Mutations in a minibinder directed at a DUF1902 domain-containing protein

A tyrosine on a target helix, set among acidic side chains, is the most distinctive residue of this binding site, which also includes a tryptophan and an arginine in loops. The target is a DUF1902 domain-containing protein from Pseudomonadota, possibly a single domain of it, and the binder is a helical protein of 90 residues. All structures and binding effects described here are predicted by computation, and none has been measured in a laboratory.

Target sequence: MLRIFYMDDCEWWIGDATEAEMIAAFQDEYGEREGMEDEVYALSDDLLDSTPFYYDENDLSLTRTFREQLALEDHNDPTPRLFAGTEW

Starting binder sequence: SNLLGRKLKISEEEAREFIESLRNFLESSEAVDLAKKILDKVAAKAPSLNFEEGMSRVRDLHRKYRPPSVSDRDARKVRYKLKWFLEENQ

Backbone model:
């Protein structure tokens, strides 16, 4: 079952994987870093329902919840991958 | 104290070594140039900045100076490498 994970610096990943597998995939992308297990967590139901997903880069008033966006994802693809990131 | 935060301590040698490490990690030389520009500007202020203030500048400079030729993937890599570098140098 796909879950949403907070990884680091307002970047969330999606995957059907353990926390350790999510961290390994994140570190394959960005390089190794110690101590990520203290900061990475799967989002609770409350956070899925309260975290805004910005789906239109040209209109930041347009949002859906992370739960709504999760429902639109390919649930047949278990691969750890980027879900959302806060623009700087 | 923890309320004031520790100040950033960025040596010229460590900064140079960090930027050189990015040449094998990033896809484009423009992304390395972006990282260097950001780090040079943060390092110039570093003795007066704590980590949070340094990251605020990184975010602002990243937004201001990222050229179109730097891919989203390289841009995210630059962001994380700079964040982790600053964390290790406070």
């Amino acid at each position: 079952m796909l879950r949403i994970f907070y990884m680091d610096d307002c970047e969330w990943w999606i995957g059907d994987a353990t926390e350790a597998e999510m961290i390994a995939a994140f570190q394959d992308e960005y390089g190794e870093r110690e101590g990520m297990e203290d900061e990475v967590y799967a989002l609770s139901d409350d956070l899925l329902d309260s975290t805004p997903f910005y789906y239109d880069e040209n209109d930041l008033s347009l949002t859906r919840t992370f739960r709504e966006q999760l429902a639109l994802e390919d649930h047949n693809d278990p691969t750890p991958r980027l879900f959302a990131g806060t623009e700087w | 104290s923890n309320l004031l935060g520790r100040k950033l301590k960025i040596s010229e040698e460590e900064a140079r070594e960090f930027i050189e490490s990015l040449r094998n990690f990033l896809e484009s030389s423009e992304a390395v140039d972006l990282a260097k520009k950001i780090l040079d500007k943060v390092a110039a202020k570093a003795p007066s900045l704590n980590f949070e203030e340094g990251m605020s500048r990184v975010r602002d400079l990243h937004r201001k100076y990222r050229p179109p030729s730097v891919s989203d993937r390289d841009a995210r890599k630059v962001r994380y490498k700079l964040k982790w570098f600053l964390e290790e140098n406070q």

The starting binder meets the target mainly through helix 4. Binder Arg76, Lys77, Tyr80 and Trp84 surround target Tyr30, joined by Phe25 from helix 1. Binder Arg73, Arg79 and Lys83 pair with target carboxylates, binder Glu87 pairs with target Arg33, and helix 3 rests against target Trp88. Each mutant is made from and compared with the template, meaning the best design up to that point.

(1) Mutating binder tyrosine 80 to phenylalanine, in helix 4, is predicted to stabilize the complex. The tyrosine hydrogen bonds to target Glu11 and the backbone of Asp8. Phenylalanine gives up both bonds but still lies against target Asp8, Asp9, Glu11, Phe26 and Tyr30. Burying a hydroxyl means stripping it of water, and these bonds may not repay that cost. This mutant becomes the template.

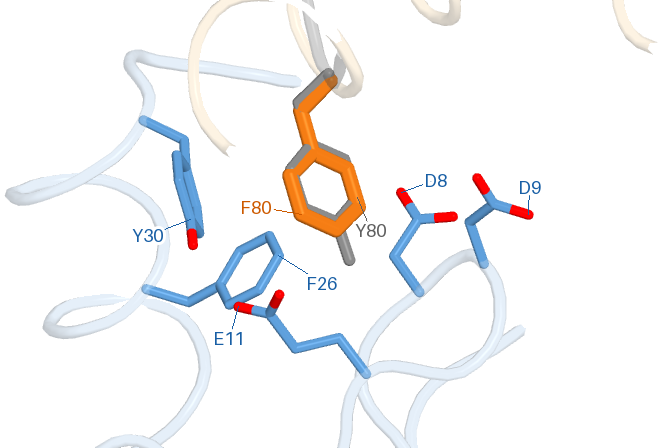
Binder tyrosine 80 to phenylalanine, with the old side chain in gray, the new one in orange, and target Asp8, Asp9, Glu11, Phe26 and Tyr30 in blue. The close-ups each come from a single predicted structure, whose polar contacts are dashed; some don't hold up in repeat predictions, and the text doesn't count them.

(2) Changing arginine 76 to histidine, one turn earlier in the binder helix, is expected to hurt badly. The arginine hydrogen bonds to target Tyr30 and lies along both Tyr30 and Leu82. Histidine is shorter and mostly uncharged, so it may be unable to span those residues, although the mutant cannot be placed on the target reliably enough to tell. The template keeps Arg76.

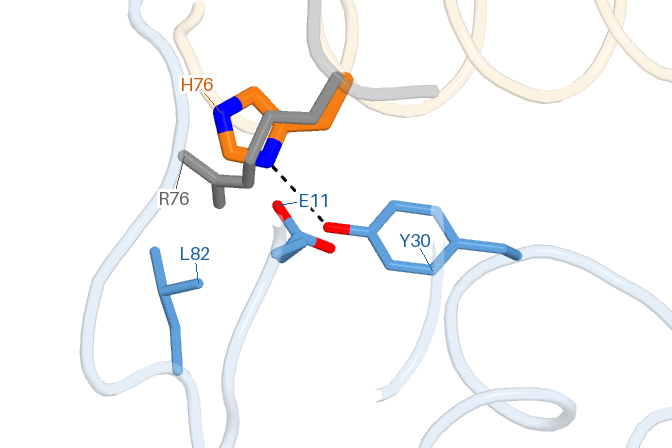
Binder arginine 76 to histidine, with target Glu11, Tyr30 and Leu82.

(3) Together, binder arginine 73 to lysine and arginine 76 to glutamate are predicted to be strongly deleterious. In the template, these helix 4 residues supply a salt bridge to target Glu29 and the contacts with target Tyr30 and Leu82, respectively. The mutant has no dependable binding geometry. Lysine conserves charge whereas glutamate reverses it near an acidic surface, making repulsion plausible, but the pair does not separate the two effects. Neither mutation is kept.

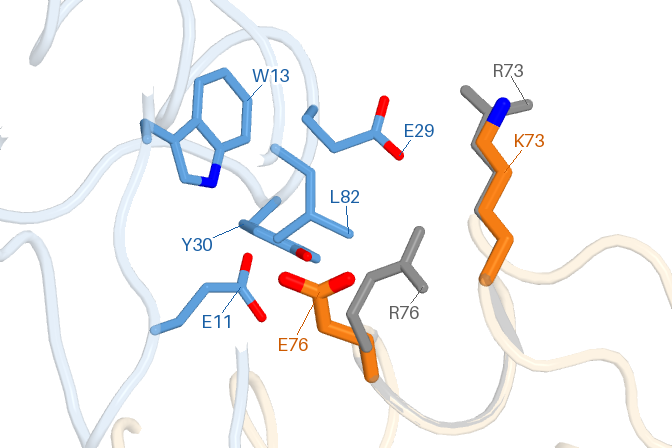
Binder arginine 73 to lysine and arginine 76 to glutamate, overlaid on the template's pose, with target Glu11, Trp13, Glu29, Tyr30 and Leu82.

(4) A mutant combining arginine 63 to asparagine in helix 3 with arginine 79 to aspartate in helix 4 is predicted to destabilize the complex severely. Both binder arginines touch target Trp88 in the template, and Arg79 also forms salt bridges with target Asp9 and Glu11 and a hydrogen bond to the Thr86 backbone. No clear arrangement emerges for the mutant. An aspartate facing those carboxylates would probably be repelled, though the asparagine may contribute too. The template is unchanged.

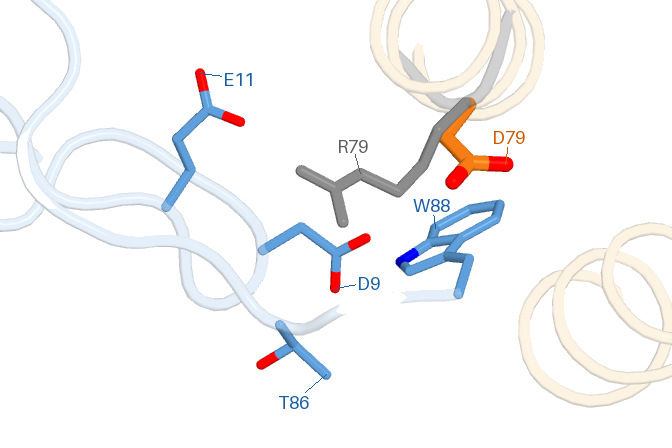
Binder arginine 79 to aspartate, overlaid on the template's pose, with target Asp9, Glu11, Thr86 and Trp88.

(5) Pairing binder phenylalanine 25 to tyrosine, in helix 1, with arginine 76 to glutamate is expected to hurt greatly. Both original side chains lean on target Tyr30, so the mutations add a hydroxyl and a negative charge around the same ring. The new contacts are unknown because the binder's placement is uncertain. Glu76 is common to this mutant and mutant 3, which casts suspicion on it without clearing Tyr25. Both mutations are dropped.

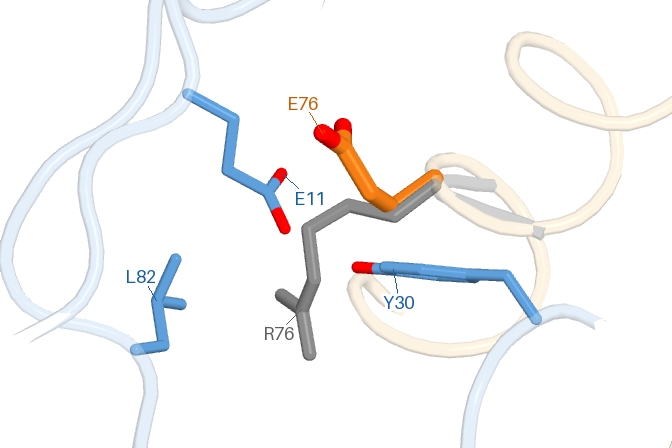
Binder arginine 76 to glutamate, overlaid on the template's pose, with target Glu11, Tyr30 and Leu82.

(6) Binder arginine 76 to lysine is predicted to be deleterious. Lysine stays against target Tyr30 and gains a salt bridge to Glu11, but loses the hydrogen bond to Tyr30 and the contact with Leu82. Positive charge therefore seems to be only part of the requirement. Arginine's flat guanidinium group can donate hydrogen bonds while presenting a broad face for packing, which lysine's compact amine does less well. Arg76 is retained.

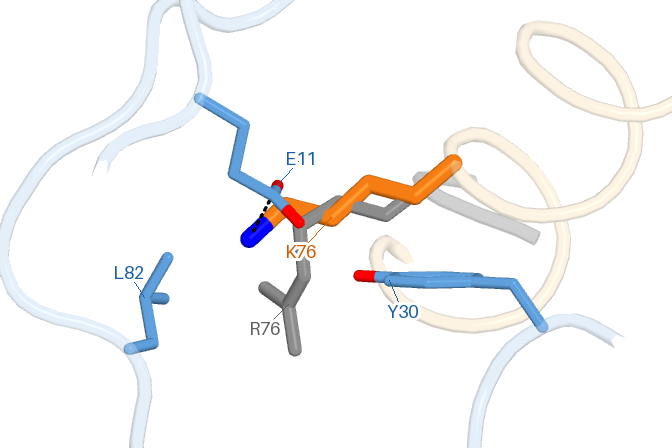
Binder arginine 76 to lysine, with target Glu11, Tyr30 and Leu82.

(7) For binder arginine 76 to glutamine, the prediction is a large destabilization. Glutamine can donate hydrogen bonds, but the mutant yields no trustworthy complex in which to look for the Tyr30 and Leu82 contacts on the target. Since lysine costs less than either glutamine or histidine, length and positive charge probably both matter here. The template again stands.

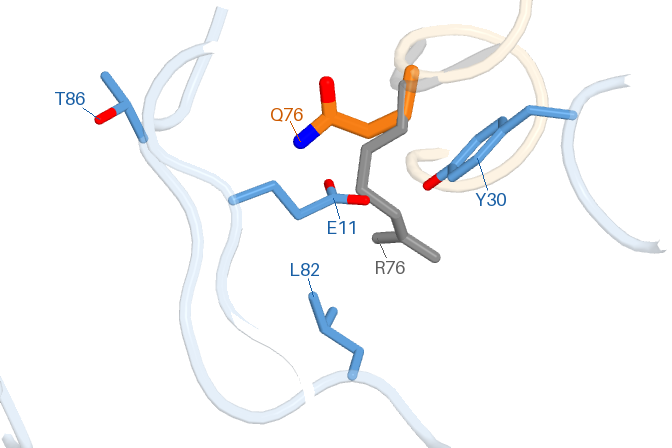
Binder arginine 76 to glutamine, with target Glu11, Tyr30, Leu82 and Thr86.

(8) Mutating binder phenylalanine 80 to isoleucine is expected to help. The smaller, branched side chain keeps target Asp8 and Tyr30 as neighbours and withdraws from Asp9, Glu11 and Phe26. Elsewhere, binder Lys81 gains a hydrogen bond to the target Tyr30 backbone, and binder Glu88 gains a salt bridge to target Arg33. Binder Lys83 is no longer close to the like charge of Arg33, while binder Arg76 loses its hydrogen bond to Tyr30. Removing the ring may let the end of helix 4 settle more favorably. Ile80 enters the template.

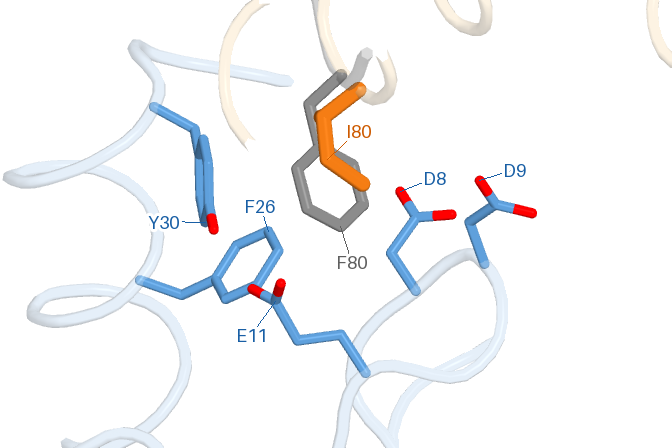
Binder phenylalanine 80 to isoleucine, with target Asp8, Asp9, Glu11, Phe26 and Tyr30.

(9) Binder tryptophan 84 to glutamine, one turn further along helix 4, is predicted to be highly deleterious. The indole hydrogen bonds to target Asp8 and covers Phe26, Tyr30, Gly31 and Arg33. With glutamine, the binder has no well-defined position on the target. An amide offers a hydrogen bond donor but little nonpolar surface, suggesting that the broad ring is important. Trp84 stays.

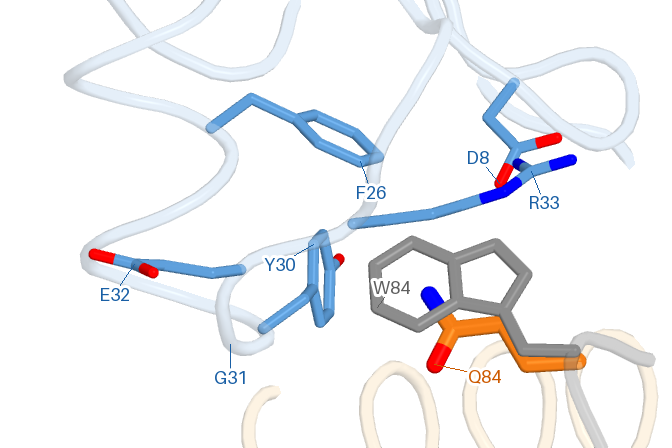
Binder tryptophan 84 to glutamine, with target Asp8, Phe26, Tyr30, Gly31, Glu32 and Arg33.

(10) On its own, binder arginine 73 to lysine is expected to hurt. The arginine forms a salt bridge with target Glu29, which lysine only grazes. A new salt bridge between binder Arg66 and target Glu87 does not make up the difference. Because charge is conserved, the likely explanation is arginine's longer reach and its ability to engage both oxygens of a carboxylate. The mutation is not carried forward.

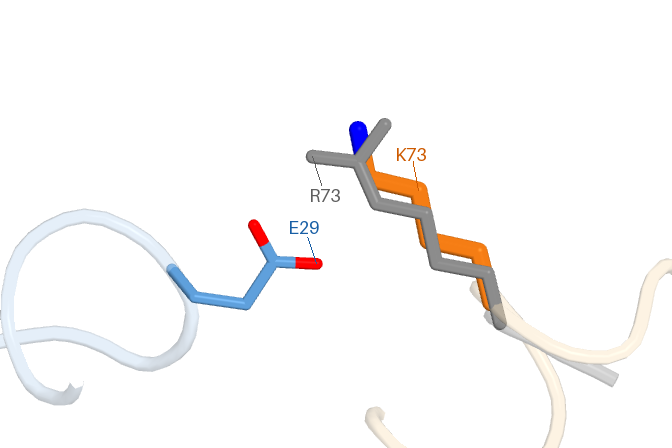
Binder arginine 73 to lysine, with target Glu29.

(11) Near the end of helix 4, binder glutamate 88 to aspartate is predicted to be beneficial. Both acids form a salt bridge with target Arg33, so the contacts do not explain the gain. One possibility is that the shorter side chain gives up less freedom of movement on pairing. The template now carries Asp88 alongside Ile80.

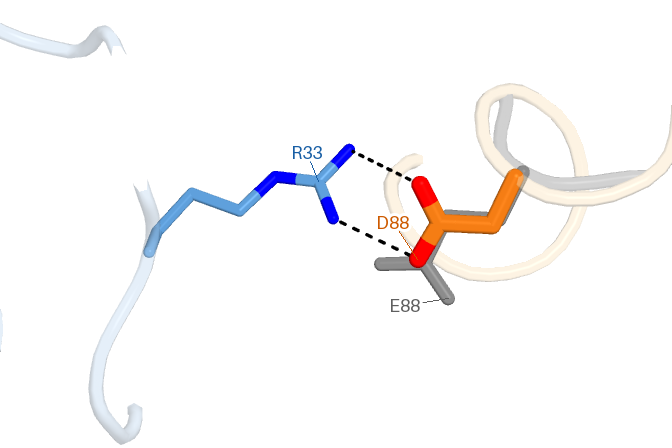
Binder glutamate 88 to aspartate, with target Arg33.

(12) Changing binder arginine 79 to tryptophan is predicted to destabilize the complex greatly. The indole rests on target Cys10 and Trp88, but the salt bridges to Asp9 and Glu11 and the hydrogen bond to Thr86 disappear. Its neighbours also shift: binder Ile80 trades target Asp8 for Glu11, binder Arg76 comes off target Tyr30, and binder Trp84 comes off target Gly31. A bulky neutral ring apparently both leaves the acids without their partner and disturbs the seating of the helix. Arg79 is kept.

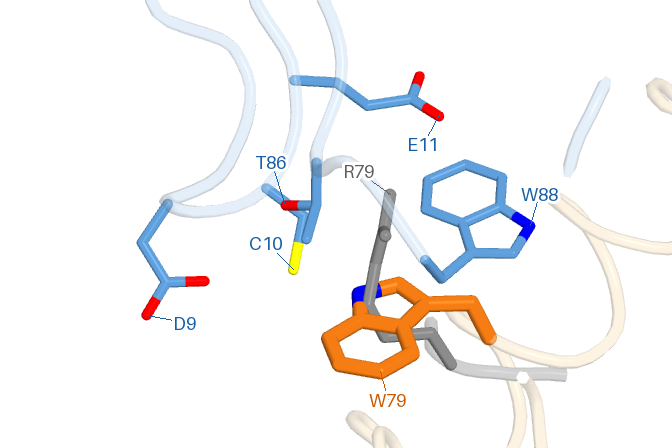
Binder arginine 79 to tryptophan, with target Asp9, Cys10, Glu11, Thr86 and Trp88.

(13) The combination of binder lysine 45 to glutamate in helix 2 and lysine 81 to arginine in helix 4 is expected to help. Position 45 has no persistent contact with the target in either form, and Arg81 hydrogen bonds to the target Tyr30 backbone just as lysine does. The contacts thus leave the gain unexplained, and it cannot be assigned to either mutation. Both join the template.

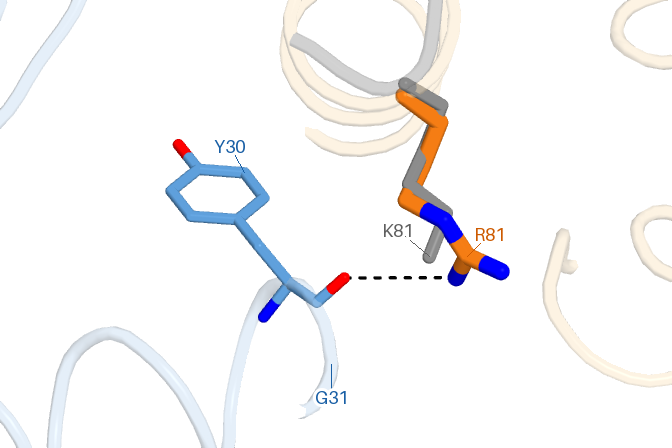
Binder lysine 81 to arginine, with target Tyr30 and Gly31.

(14) Binder arginine 63 to tyrosine, in helix 3, is predicted to be roughly neutral. In this template the arginine no longer touches the target consistently, and neither does the tyrosine. Binder Val58 gains contact with target Trp88 while binder Lys83 loses its packing against target Asp8. Position 63 appears peripheral at this stage, and the template retains arginine.

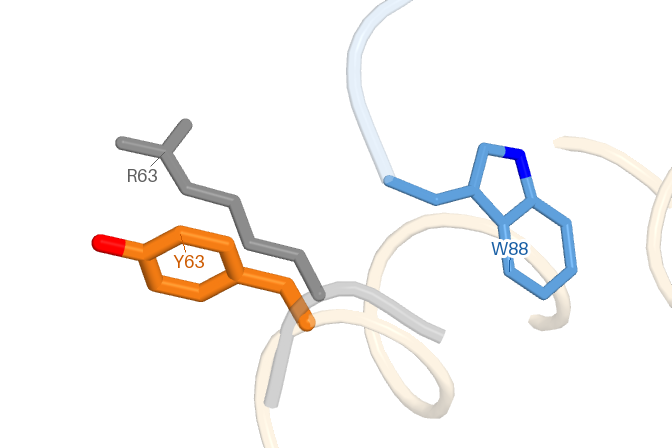
Binder arginine 63 to tyrosine, with target Trp88.

(15) Made in the current template, binder tryptophan 84 to glutamine is again expected to hurt severely. Glutamine touches only target Arg33, giving up the hydrogen bond to Asp8 and the packing against Tyr30 and Gly31. Binder Arg79 also loses its salt bridge and packing with target Asp9, and binder Arg81 loses its bond to the Tyr30 backbone. These wider losses suggest that the indole helps hold helix 4 in place. Trp84 remains.

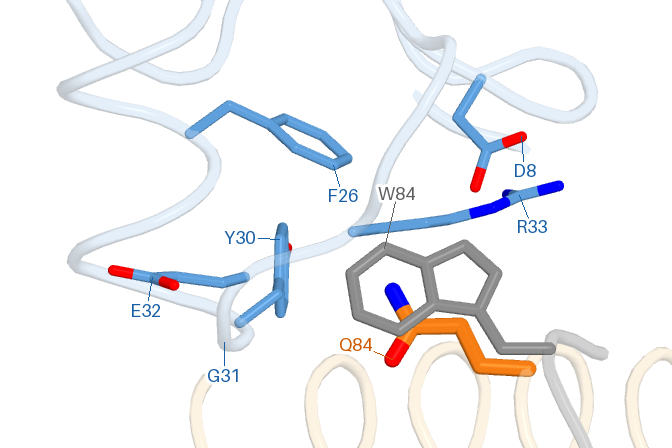
Binder tryptophan 84 to glutamine, shown among target Asp8, Phe26, Tyr30, Gly31, Glu32 and Arg33.

(16) Mutating binder isoleucine 80 to methionine is expected to make little difference. Methionine keeps target Asp8 and Tyr30 and reaches Asp9, Glu11 and Phe26, as phenylalanine does in mutant 1. Meanwhile, binder Arg79 and Lys83 lose packing against target Asp9 and Asp8, respectively, which may offset the added contact. Across the series, nonpolar, nonaromatic character seems to matter more here than the extent of contact. The template keeps Ile80.

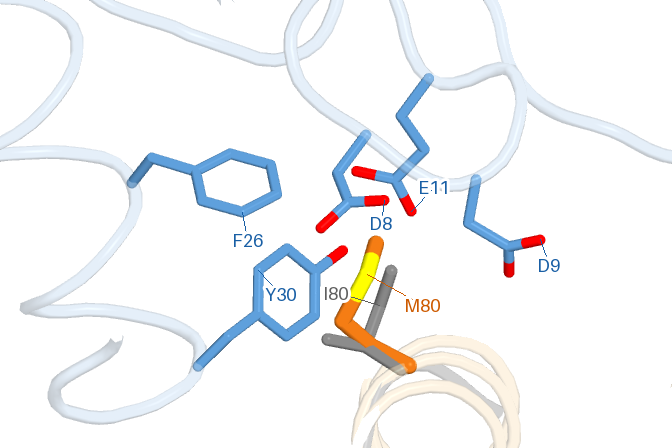
Binder isoleucine 80 to methionine, with target Asp8, Asp9, Glu11, Phe26 and Tyr30.

(17) Binder aspartate 88 to alanine is predicted to destabilize the complex. Alanine loses the salt bridge to target Arg33 and makes no lasting contact of its own. Binder Lys83 now lies near the like charge of Arg33, and a new contact between binder Arg59 and target Trp88 does not compensate. An acid here probably tethers the helix end and balances the local positive charge. Asp88 is retained.

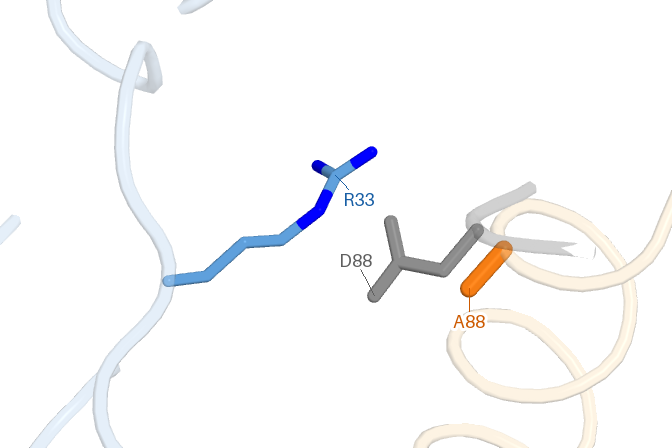
Binder aspartate 88 to alanine, with target Arg33.

The best design overall is mutant 13, which is predicted to form a far more favorable complex than the starting binder and has a confidently modelled interface. It carries lysine 45 to glutamate, tyrosine 80 to isoleucine, lysine 81 to arginine and glutamate 88 to aspartate.

Final binder sequence: SNLLGRKLKISEEEAREFIESLRNFLESSEAVDLAKKILDKVAAEAPSLNFEEGMSRVRDLHRKYRPPSVSDRDARKVRIRLKWFLEDNQ

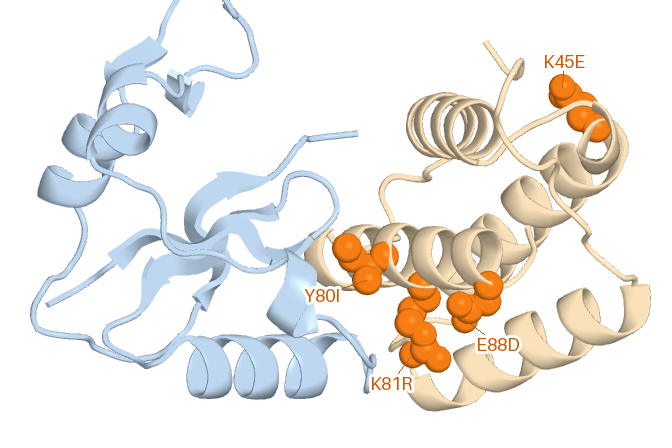
The whole final complex, with the target in pale blue, the binder in pale orange and the side chains that differ from the start as orange spheres.

The predictions favor a binder whose helix 4 encloses target Tyr30 and matches the charges around it. Binder position 76 does best as arginine, which in the final model touches target Leu82 and again hydrogen bonds to Tyr30. Position 84 favors tryptophan, which combines broad packing with a hydrogen bond to target Asp8, and position 80 favors a nonaromatic hydrophobic residue such as isoleucine or methionine. Binder Phe25, Lys77 and Arg81 complete the surroundings of Tyr30, while His62 and Arg79 rest against target Trp88.

For charge pairing, the predictions favor binder Arg73 opposite target Glu29, binder Arg79 opposite target Asp9 and Glu11, and an acid at binder position 88, preferably aspartate, opposite target Arg33. Binder Lys83 and Glu87 add salt bridges to target Asp8 and Arg33, though neither is tested by mutation. The changes to avoid are lysine in place of arginine at 73 or 76, neutral or acidic replacements at 76 or 79, a smaller polar residue at 84, an aromatic ring at 80 and loss of the negative charge at 88.